The target is a ferrous iron transporter FeoA-like domain-containing protein from Bacteroidota, possibly just one domain of it.

Target sequence: MSVADAKTIRLSELPTGTRAVIKEHEQTDFKLTLMEMGCIPGEPVWIEMIAPMGDPMAIQIAGYYLSIRKQDAESIWVEVTPNYPNP

Starting nanobody (VHH): QVQLVESGGGLVQAGGSLRLSCAASGYTGSIIAVGWFRQAPGKEREGVAAMETRSGGTLYADSVKGRFTISRDKGKNTVYLQMDSLKPEDTATYYCAARLRGSSTRGFGQWGQGTQVTVSS

The predicted pose of the binder on its target:
């Protein structure tokens, strides 16, 4: 699978408030935690806010509100969906 | 009001294969994700594979990627875990679990009773 998709970026690079969906999780211990929570490719994700120092980040992911480190956000690949599929 | 029943567990030699099934009944239209989890004696339960039902997106634990495949039938009421190239460390009780739309439960809130998989060397 190609890492570079024109619409796919790391969660850490997603502009605050921009809606996206999860595409892939890199191999990390954080992936296991997200799996148990149901944060599976296809689920919605966006950044609510970023702390002044750039870390941690408050995110919405699969319907959860989480505070995560920027390095953890770097392990999550997302596809931007400006009109989040909520029809 | 969703029930999950696992089947297909058993004893198998290392290198062998098993196919687990998870039959869902009740208000199955509320299921938004299905997952397989496992727990070996003395260890914490761990996620093995999961599928988001709308898109069909999947996620696998690193330890099983390339060997296990989650899938579902066309009717979408049965989810499978094909387990190939089994190793003794795959020995565990395997649970099917579902995440339901609108549930207040964090993560997977509906669970089956589990099926034993034992891989002998």
């Amino acid at each position: 699978m190609s890492v570079a998709d024109a619409k796919t970026i790391r969660l850490s690079e997603l502009p605050t408030g921009t809606r996206a969906v999860i595409k892939e999780h890199e191999q990390t211990d954080f992936k296991l935690t997200l799996m148990e929570m149901g944060c599976i490719p296809g689920e919605p994700v966006w950044i609510e806010m970023i702390a002044p120092m750039g870390d941690p980040m408050a995110i919405q992911i699969a319907g959860y509100y989480l505070s995560i480190r920027k390095q953890d956000a770097e392990s999550i690949w997302v596809e931007v969906t400006p009109n989040y599929p909520n029809p | 009001q969703v029930q999950l029943v696992e089947s297909g567990g058993g004893l198998v030699q290392a290198g062998g294969s098993l196919r687990l099934s998870c039959a869902a009944s009740g208000y199955t239209g509320s299921i938004i994700a299905v997952g397989w989890f496992r727990q070996a004696p003395g260890k914490e339960r761990e996620g093995v594979a999961a599928m988001e039902t709308r898109s069909g997106g999947t996620l696998y634990a690193d330890s099983v990627k390339g060997r296990f495949t989650i899938s579902r039938d066309k009717g979408k009421n049965t989810v499978y875990l094909q387990m190939d190239s089994l190793k003794p460390e795959d020995t565990a009780t395997y649970y099917c679990a579902a995440r339901l739309r609108g549930s207040s439960t964090r993560g997977f809130g509906q669970w089956g009773q589990g099926t034993q998989v034992t891989v002998s060397s």

The site combines the target's nonpolar Met35, Ile40 and Pro41 with its charged Lys31, Glu36 and Glu43 and aromatic Tyr64. Numbering runs sequentially along each chain, not by an antibody scheme. None of these binders has been made or assayed; structures and binding effects alike are predictions.

## Mutant 1: R99Q, R106I

Both replacements remove CDR3 arginines that lie against target Tyr64. Arg99 also forms a salt bridge with target Glu43 and a hydrogen bond to the Ala62 backbone. The mutant ranks worse than the starting design and has no reliable pose. Losing Arg99's polar contacts is a plausible cause, though the replacements are not separated.

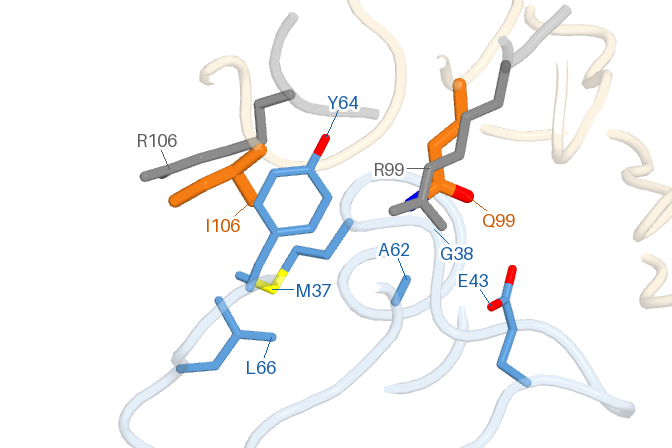
R99Q and R106I near target Glu43 and Tyr64, with old side chains gray, new ones orange and target residues blue. Each close-up shows one of several predicted models, with close polar atoms joined by dashes; a bond that most other predictions lack is treated as absent in the text.

## Mutant 2: A50V, F108Y

Ala50 in CDR2 touches target Ile40, while Phe108 in CDR3 rests on target Glu36 and Gly38. Enlarging both is predicted to weaken binding greatly. No dependable pose emerges; either valine's branching or tyrosine's hydroxyl could fit poorly.

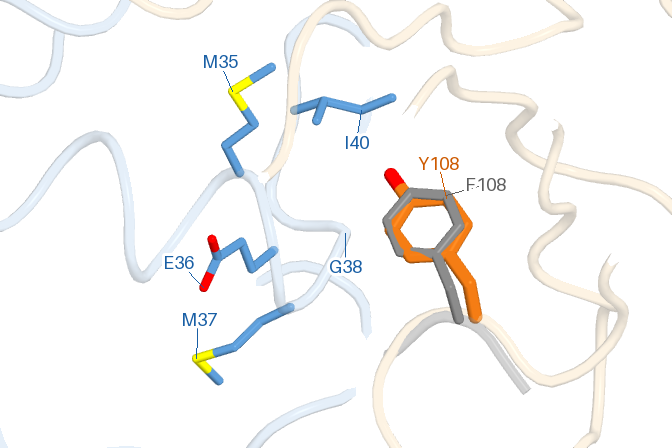
F108Y beside target Glu36 and Gly38.

## Mutant 3: F108G

This replacement strips away the binder ring that covers target Glu36 and Gly38. Predicted affinity falls steeply. The pose is uncertain, but glycine probably sacrifices useful packing and loosens CDR3.

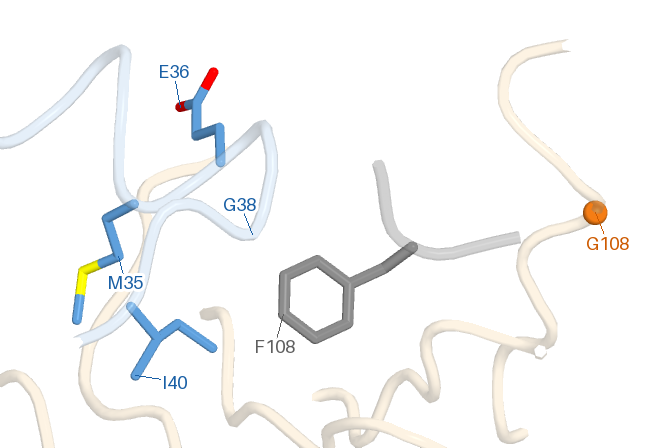
F108G laid onto the earlier pose, near target Glu36 and Gly38.

## Mutant 4: R54Q, T58F

In CDR2, Arg54 has no lasting target contact and Thr58 only grazes target Ile40 and Pro41. The mutant is predicted to bind far worse. It cannot be placed reliably, and the sparse original contacts do not explain the loss.

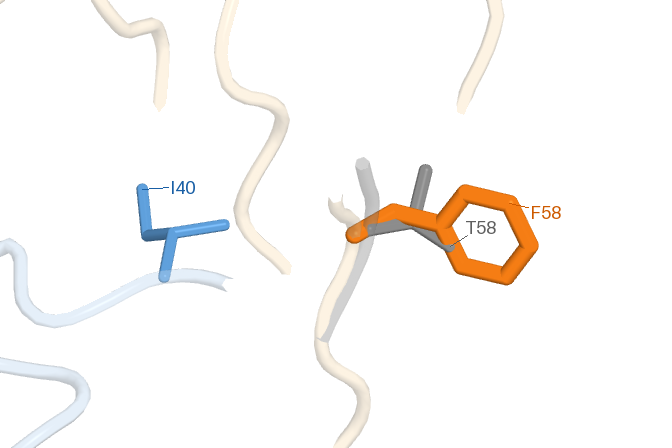
T58F laid onto the earlier pose, near target Ile40.

## Mutant 5: E52Q

Glu52 in CDR2 sits against target Ile40 and Glu43, bringing two negative charges together. Glutamine is predicted to strengthen binding, and this mutant becomes the running best. Gln52 keeps the packing and hydrogen-bonds to Glu43, so the neutral amide likely turns repulsion into attraction.

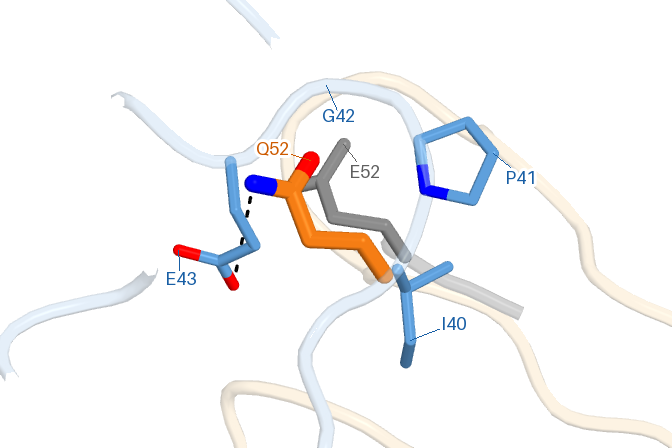
E52Q beside target Ile40 and Glu43.

## Mutant 6: G57K, G107S

Two binder glycines gain side chains: Gly57 brushes target Ile40 and Pro41, and Gly107 makes a backbone hydrogen bond to target Tyr64. The pair ranks far worse than the running best. With no trustworthy pose, crowding or backbone strain at either position is only a guess.

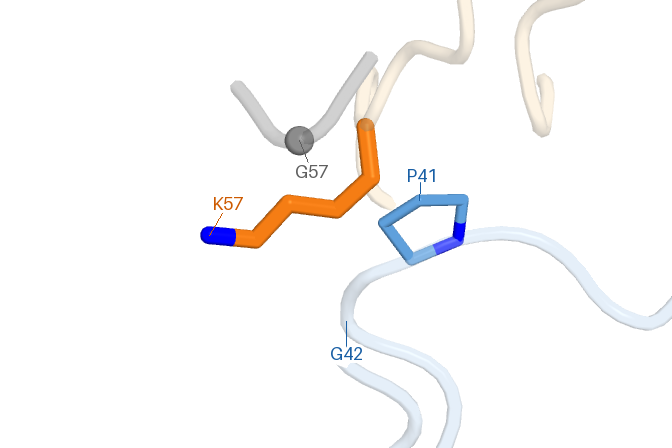
G57K near target Pro41 and Gly42.

## Mutant 7: A50L

Leucine replaces the binder's small Ala50, which contacts target Ile40. The mutant is predicted to bind much more weakly. No clear pose is found; leucine may lack room among its present neighbours.

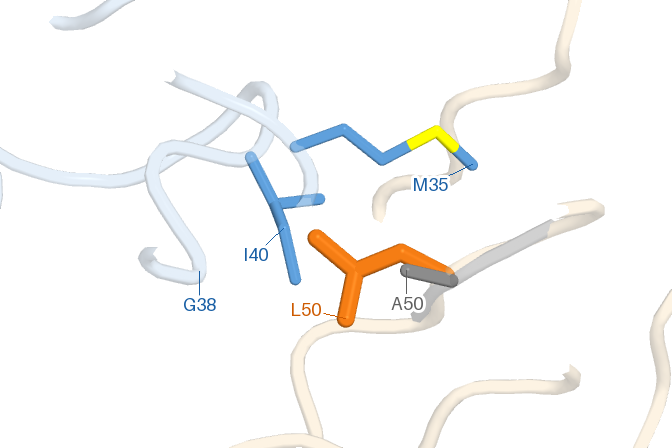
A50L laid onto the earlier pose, near target Met35 and Ile40.

## Mutant 8: A33G, A50L

Binder Ala50, against target Ile40, again becomes leucine, while Ala33 in CDR1, which skims the same residue, becomes glycine. Predicted affinity rises, and both replacements join E52Q in the running best. Leu50 reaches target Met35 as well as Ile40, and binder Leu59 gains contact with Ile40. Only A33G distinguishes this from mutant 7, suggesting that removing a methyl group makes space for the leucine.

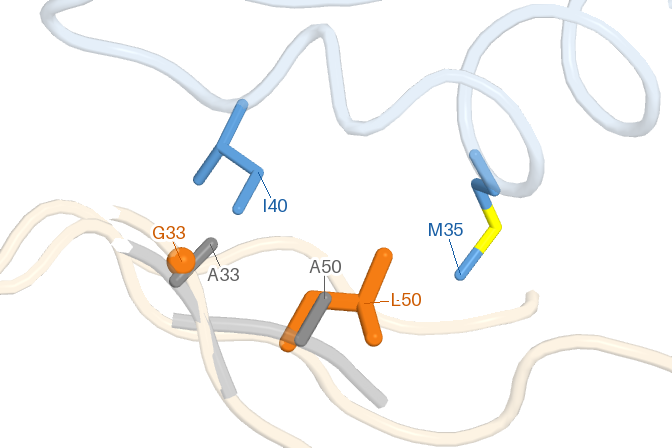
A33G and A50L with target Met35 and Ile40.

## Mutant 9: L50W, R99V

Binder Leu50 lies on target Met35 and Ile40, and binder Arg99 makes polar contacts with target Glu43, Ala62 and Tyr64. Replacing both is predicted to weaken binding severely. The pose is unresolved; tryptophan may be too bulky, and valine cannot reproduce arginine's bonds.

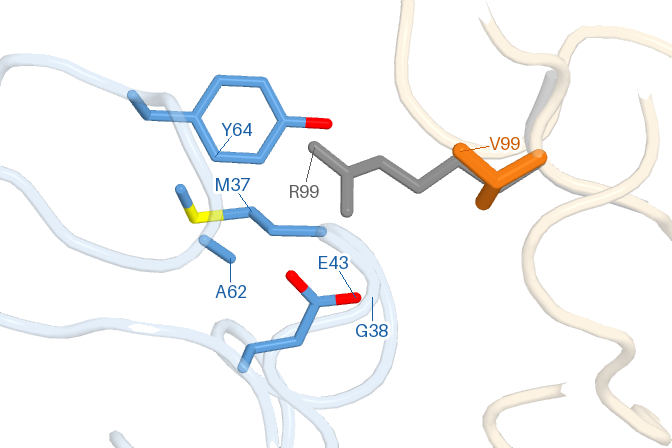
R99V laid onto the earlier pose, near target Glu43, Ala62 and Tyr64.

## Mutant 10: Q52N, T58L

Binder Gln52 now touches target Ile40 and hydrogen-bonds to Glu43 and the Gly42 backbone; binder Thr58 hardly reaches target Ile40 and Pro41. The mutant is predicted to bind more tightly, and both replacements carry forward. Asn52 keeps the Glu43 bond, and both it and binder Ser55 bond to the target's Pro41 backbone. Leu58 stays peripheral. The shorter amide may seat CDR2 better, though its effect is not isolated.

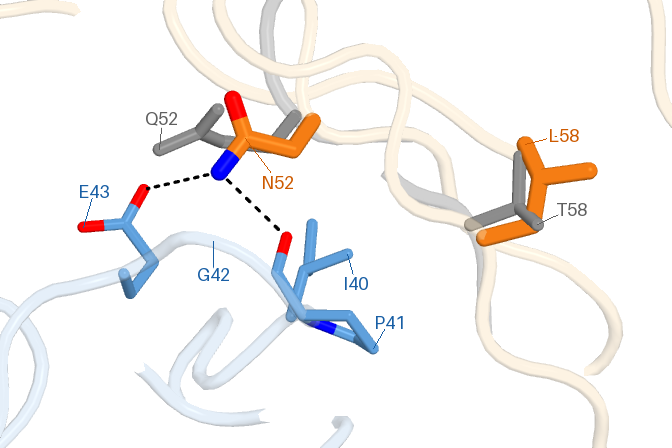
Q52N and T58L with target Ile40, Pro41 and Glu43.

## Mutant 11: G33F, N52P

Binder Gly33 lightly touches target Ile40, while binder Asn52 bonds to target Pro41 and Glu43. This mutant ranks far worse and lacks a credible pose. Proline has no side-chain amide for those bonds, and phenylalanine may fill space that binder Leu50 needs.

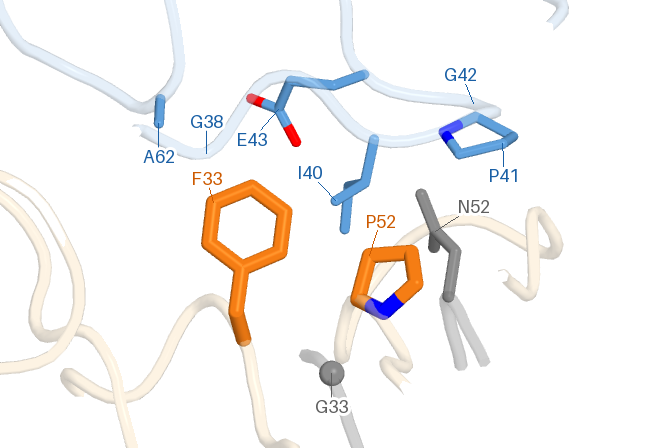
G33F and N52P near target Ile40, Pro41 and Glu43.

## Mutant 12: L50I

The binder's Leu50, resting on target Met35 and Ile40, is swapped for its isomer. Predicted affinity falls sharply. Ile50 touches the same residues, so contacts do not explain the drop; branching nearer the backbone may fit badly.

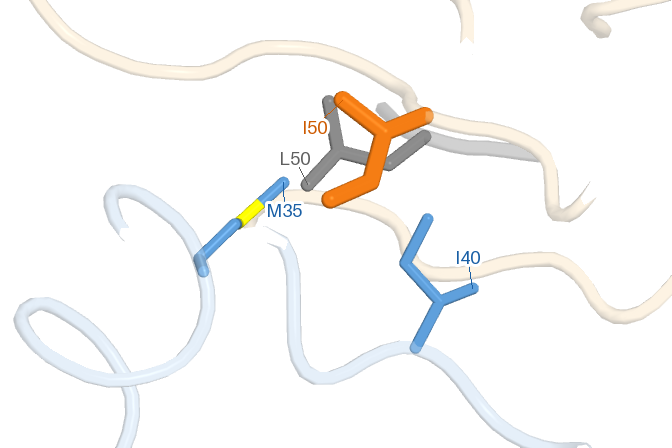
L50I beside target Met35 and Ile40.

## Mutant 13: R106L

Leucine replaces binder Arg106, which leans on target Met37 and Tyr64. Predicted binding is essentially unchanged, and the running best keeps arginine. Leu106 retains only the Tyr64 contact, suggesting that the charge and the Met37 contact matter little.

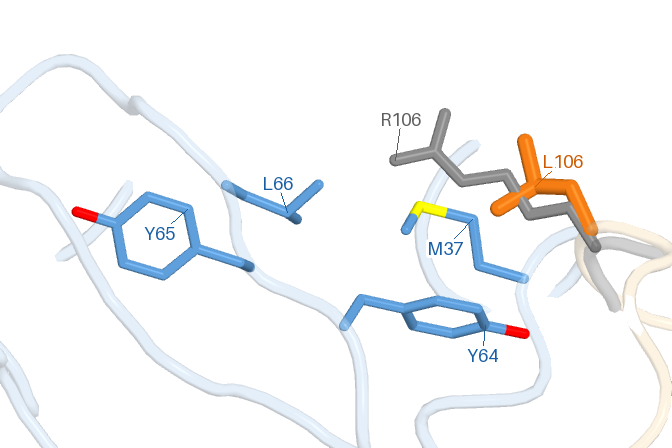
R106L near target Met37 and Tyr64.

## Mutant 14: M51G, L59Q

In CDR2, Met51 only brushes target Ile40, whereas Leu59 nestles among target His25, Lys31, Met35, Ile40 and Pro41. The mutant is predicted to bind much worse. The pose shifts: Gln59 bonds to the target's His25 backbone but leaves Met35 and Ile40, and binder Tyr60 and Asp62 lose their bonds to target Lys31. Glutamine likely suits this nonpolar patch poorly, although Gly51 could also destabilize the loop.

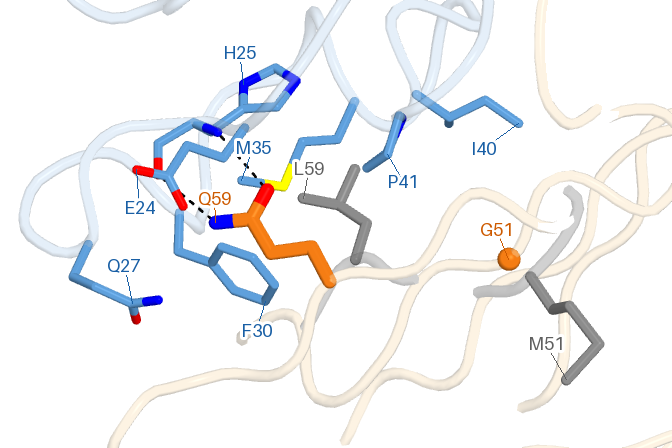
M51G and L59Q with target His25, Met35 and Pro41.

## Mutant 15: N52S

Serine shortens binder Asn52, which bonds to target Glu43 and the Pro41 backbone. The replacement is predicted to weaken binding. Ser52 keeps the Glu43 bond but apparently cannot reach Pro41, and binder Arg99 loses its salt bridge to Glu43. Both losses probably contribute.

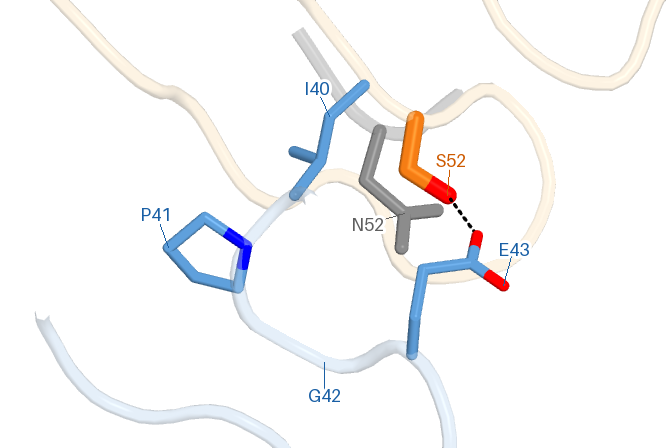
N52S beside target Pro41 and Glu43.

## Mutant 16: L59Y

Tyrosine takes the place of binder Leu59 among target His25, Lys31, Met35, Ile40 and Pro41. The mutant ranks far worse. Tyr59 loses His25 and Ile40, and binder Ser55 and Tyr60 lose their hydrogen bonds to the target. The larger ring seems to unseat CDR2, outweighing gains such as a salt bridge from binder Arg45 to target Glu36.

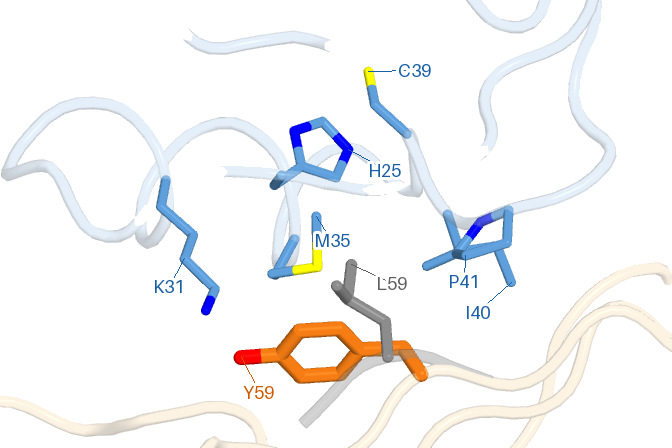
L59Y near target Lys31, Met35 and Pro41.

## Mutant 17: T53S, L58T

Binder Thr53 makes no consistent target contact, and Leu58 just skims target Ile40 and Pro41. The mutant ranks about the same, so the running best stands. Both new residues remain marginal, which hints that Asn52 accounts for mutant 10's gain.

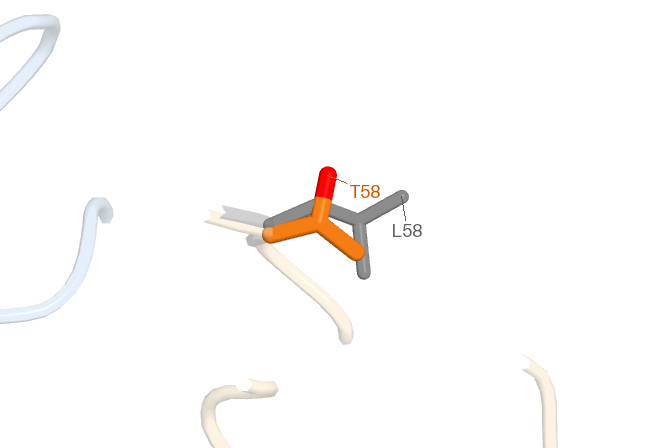
L58T, with no target residue close enough to draw.

## Mutant 18: F108R

Arginine replaces binder Phe108, which now rests on target Gly38. The mutant is predicted to bind far more weakly. Arg108 forms a salt bridge with target Glu36, but the pose shifts and binder Leu59 leaves target Met35 and Ile40. The new charge pair apparently cannot repay the lost packing.

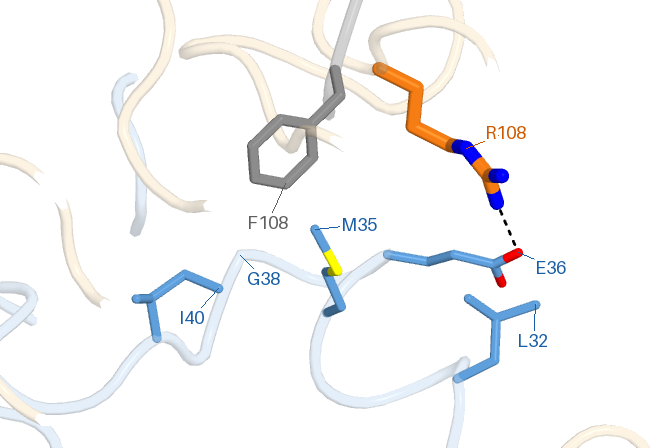
F108R near target Glu36 and Gly38.

## What the predictions favor

The overall best is mutant 10, carrying A33G, A50L, E52N and T58L. It ranks far better than the starting design, and its interface is modelled with confidence.

Final sequence: QVQLVESGGGLVQAGGSLRLSCAASGYTGSIIGVGWFRQAPGKEREGVALMNTRSGGLLYADSVKGRFTISRDKGKNTVYLQMDSLKPEDTATYYCAARLRGSSTRGFGQWGQGTQVTVSS

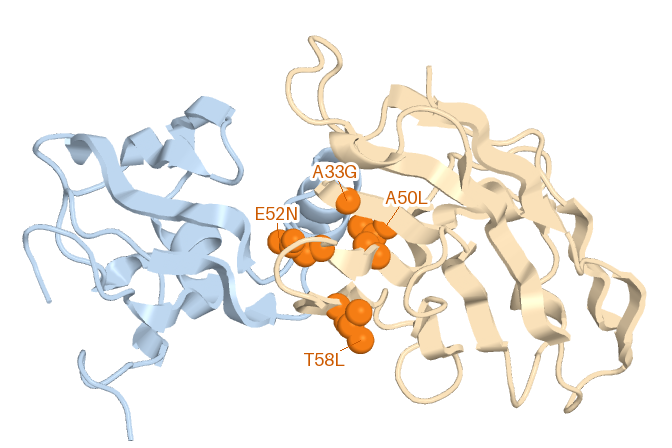
The whole final complex, with the target pale blue, the binder pale orange and side chains that differ from the start as orange spheres.

The predictions favor leucines at binder positions 50 and 59 to cover target Met35 and Ile40, with Leu50 accompanied by Gly33. At binder position 52 they favor a neutral amide, apparently best as asparagine, bonding to target Glu43 and the Pro41 backbone. In CDR3, phenylalanine is preferred at 108, over target Gly38.

The best design also keeps binder Arg99 paired with target Glu43, binder Gly107 bonded to target Tyr64, and framework Tyr60 and Asp62 holding target Lys31, though none of these is varied alone. Binder positions 53, 58 and 106 tolerate some change.

The predictions argue against an acid at binder position 52, isoleucine at 50, tyrosine and probably glutamine at 59, and glycine or arginine at 108. They also disfavor gaining a salt bridge to target Glu36 at the expense of Leu59's nonpolar fit.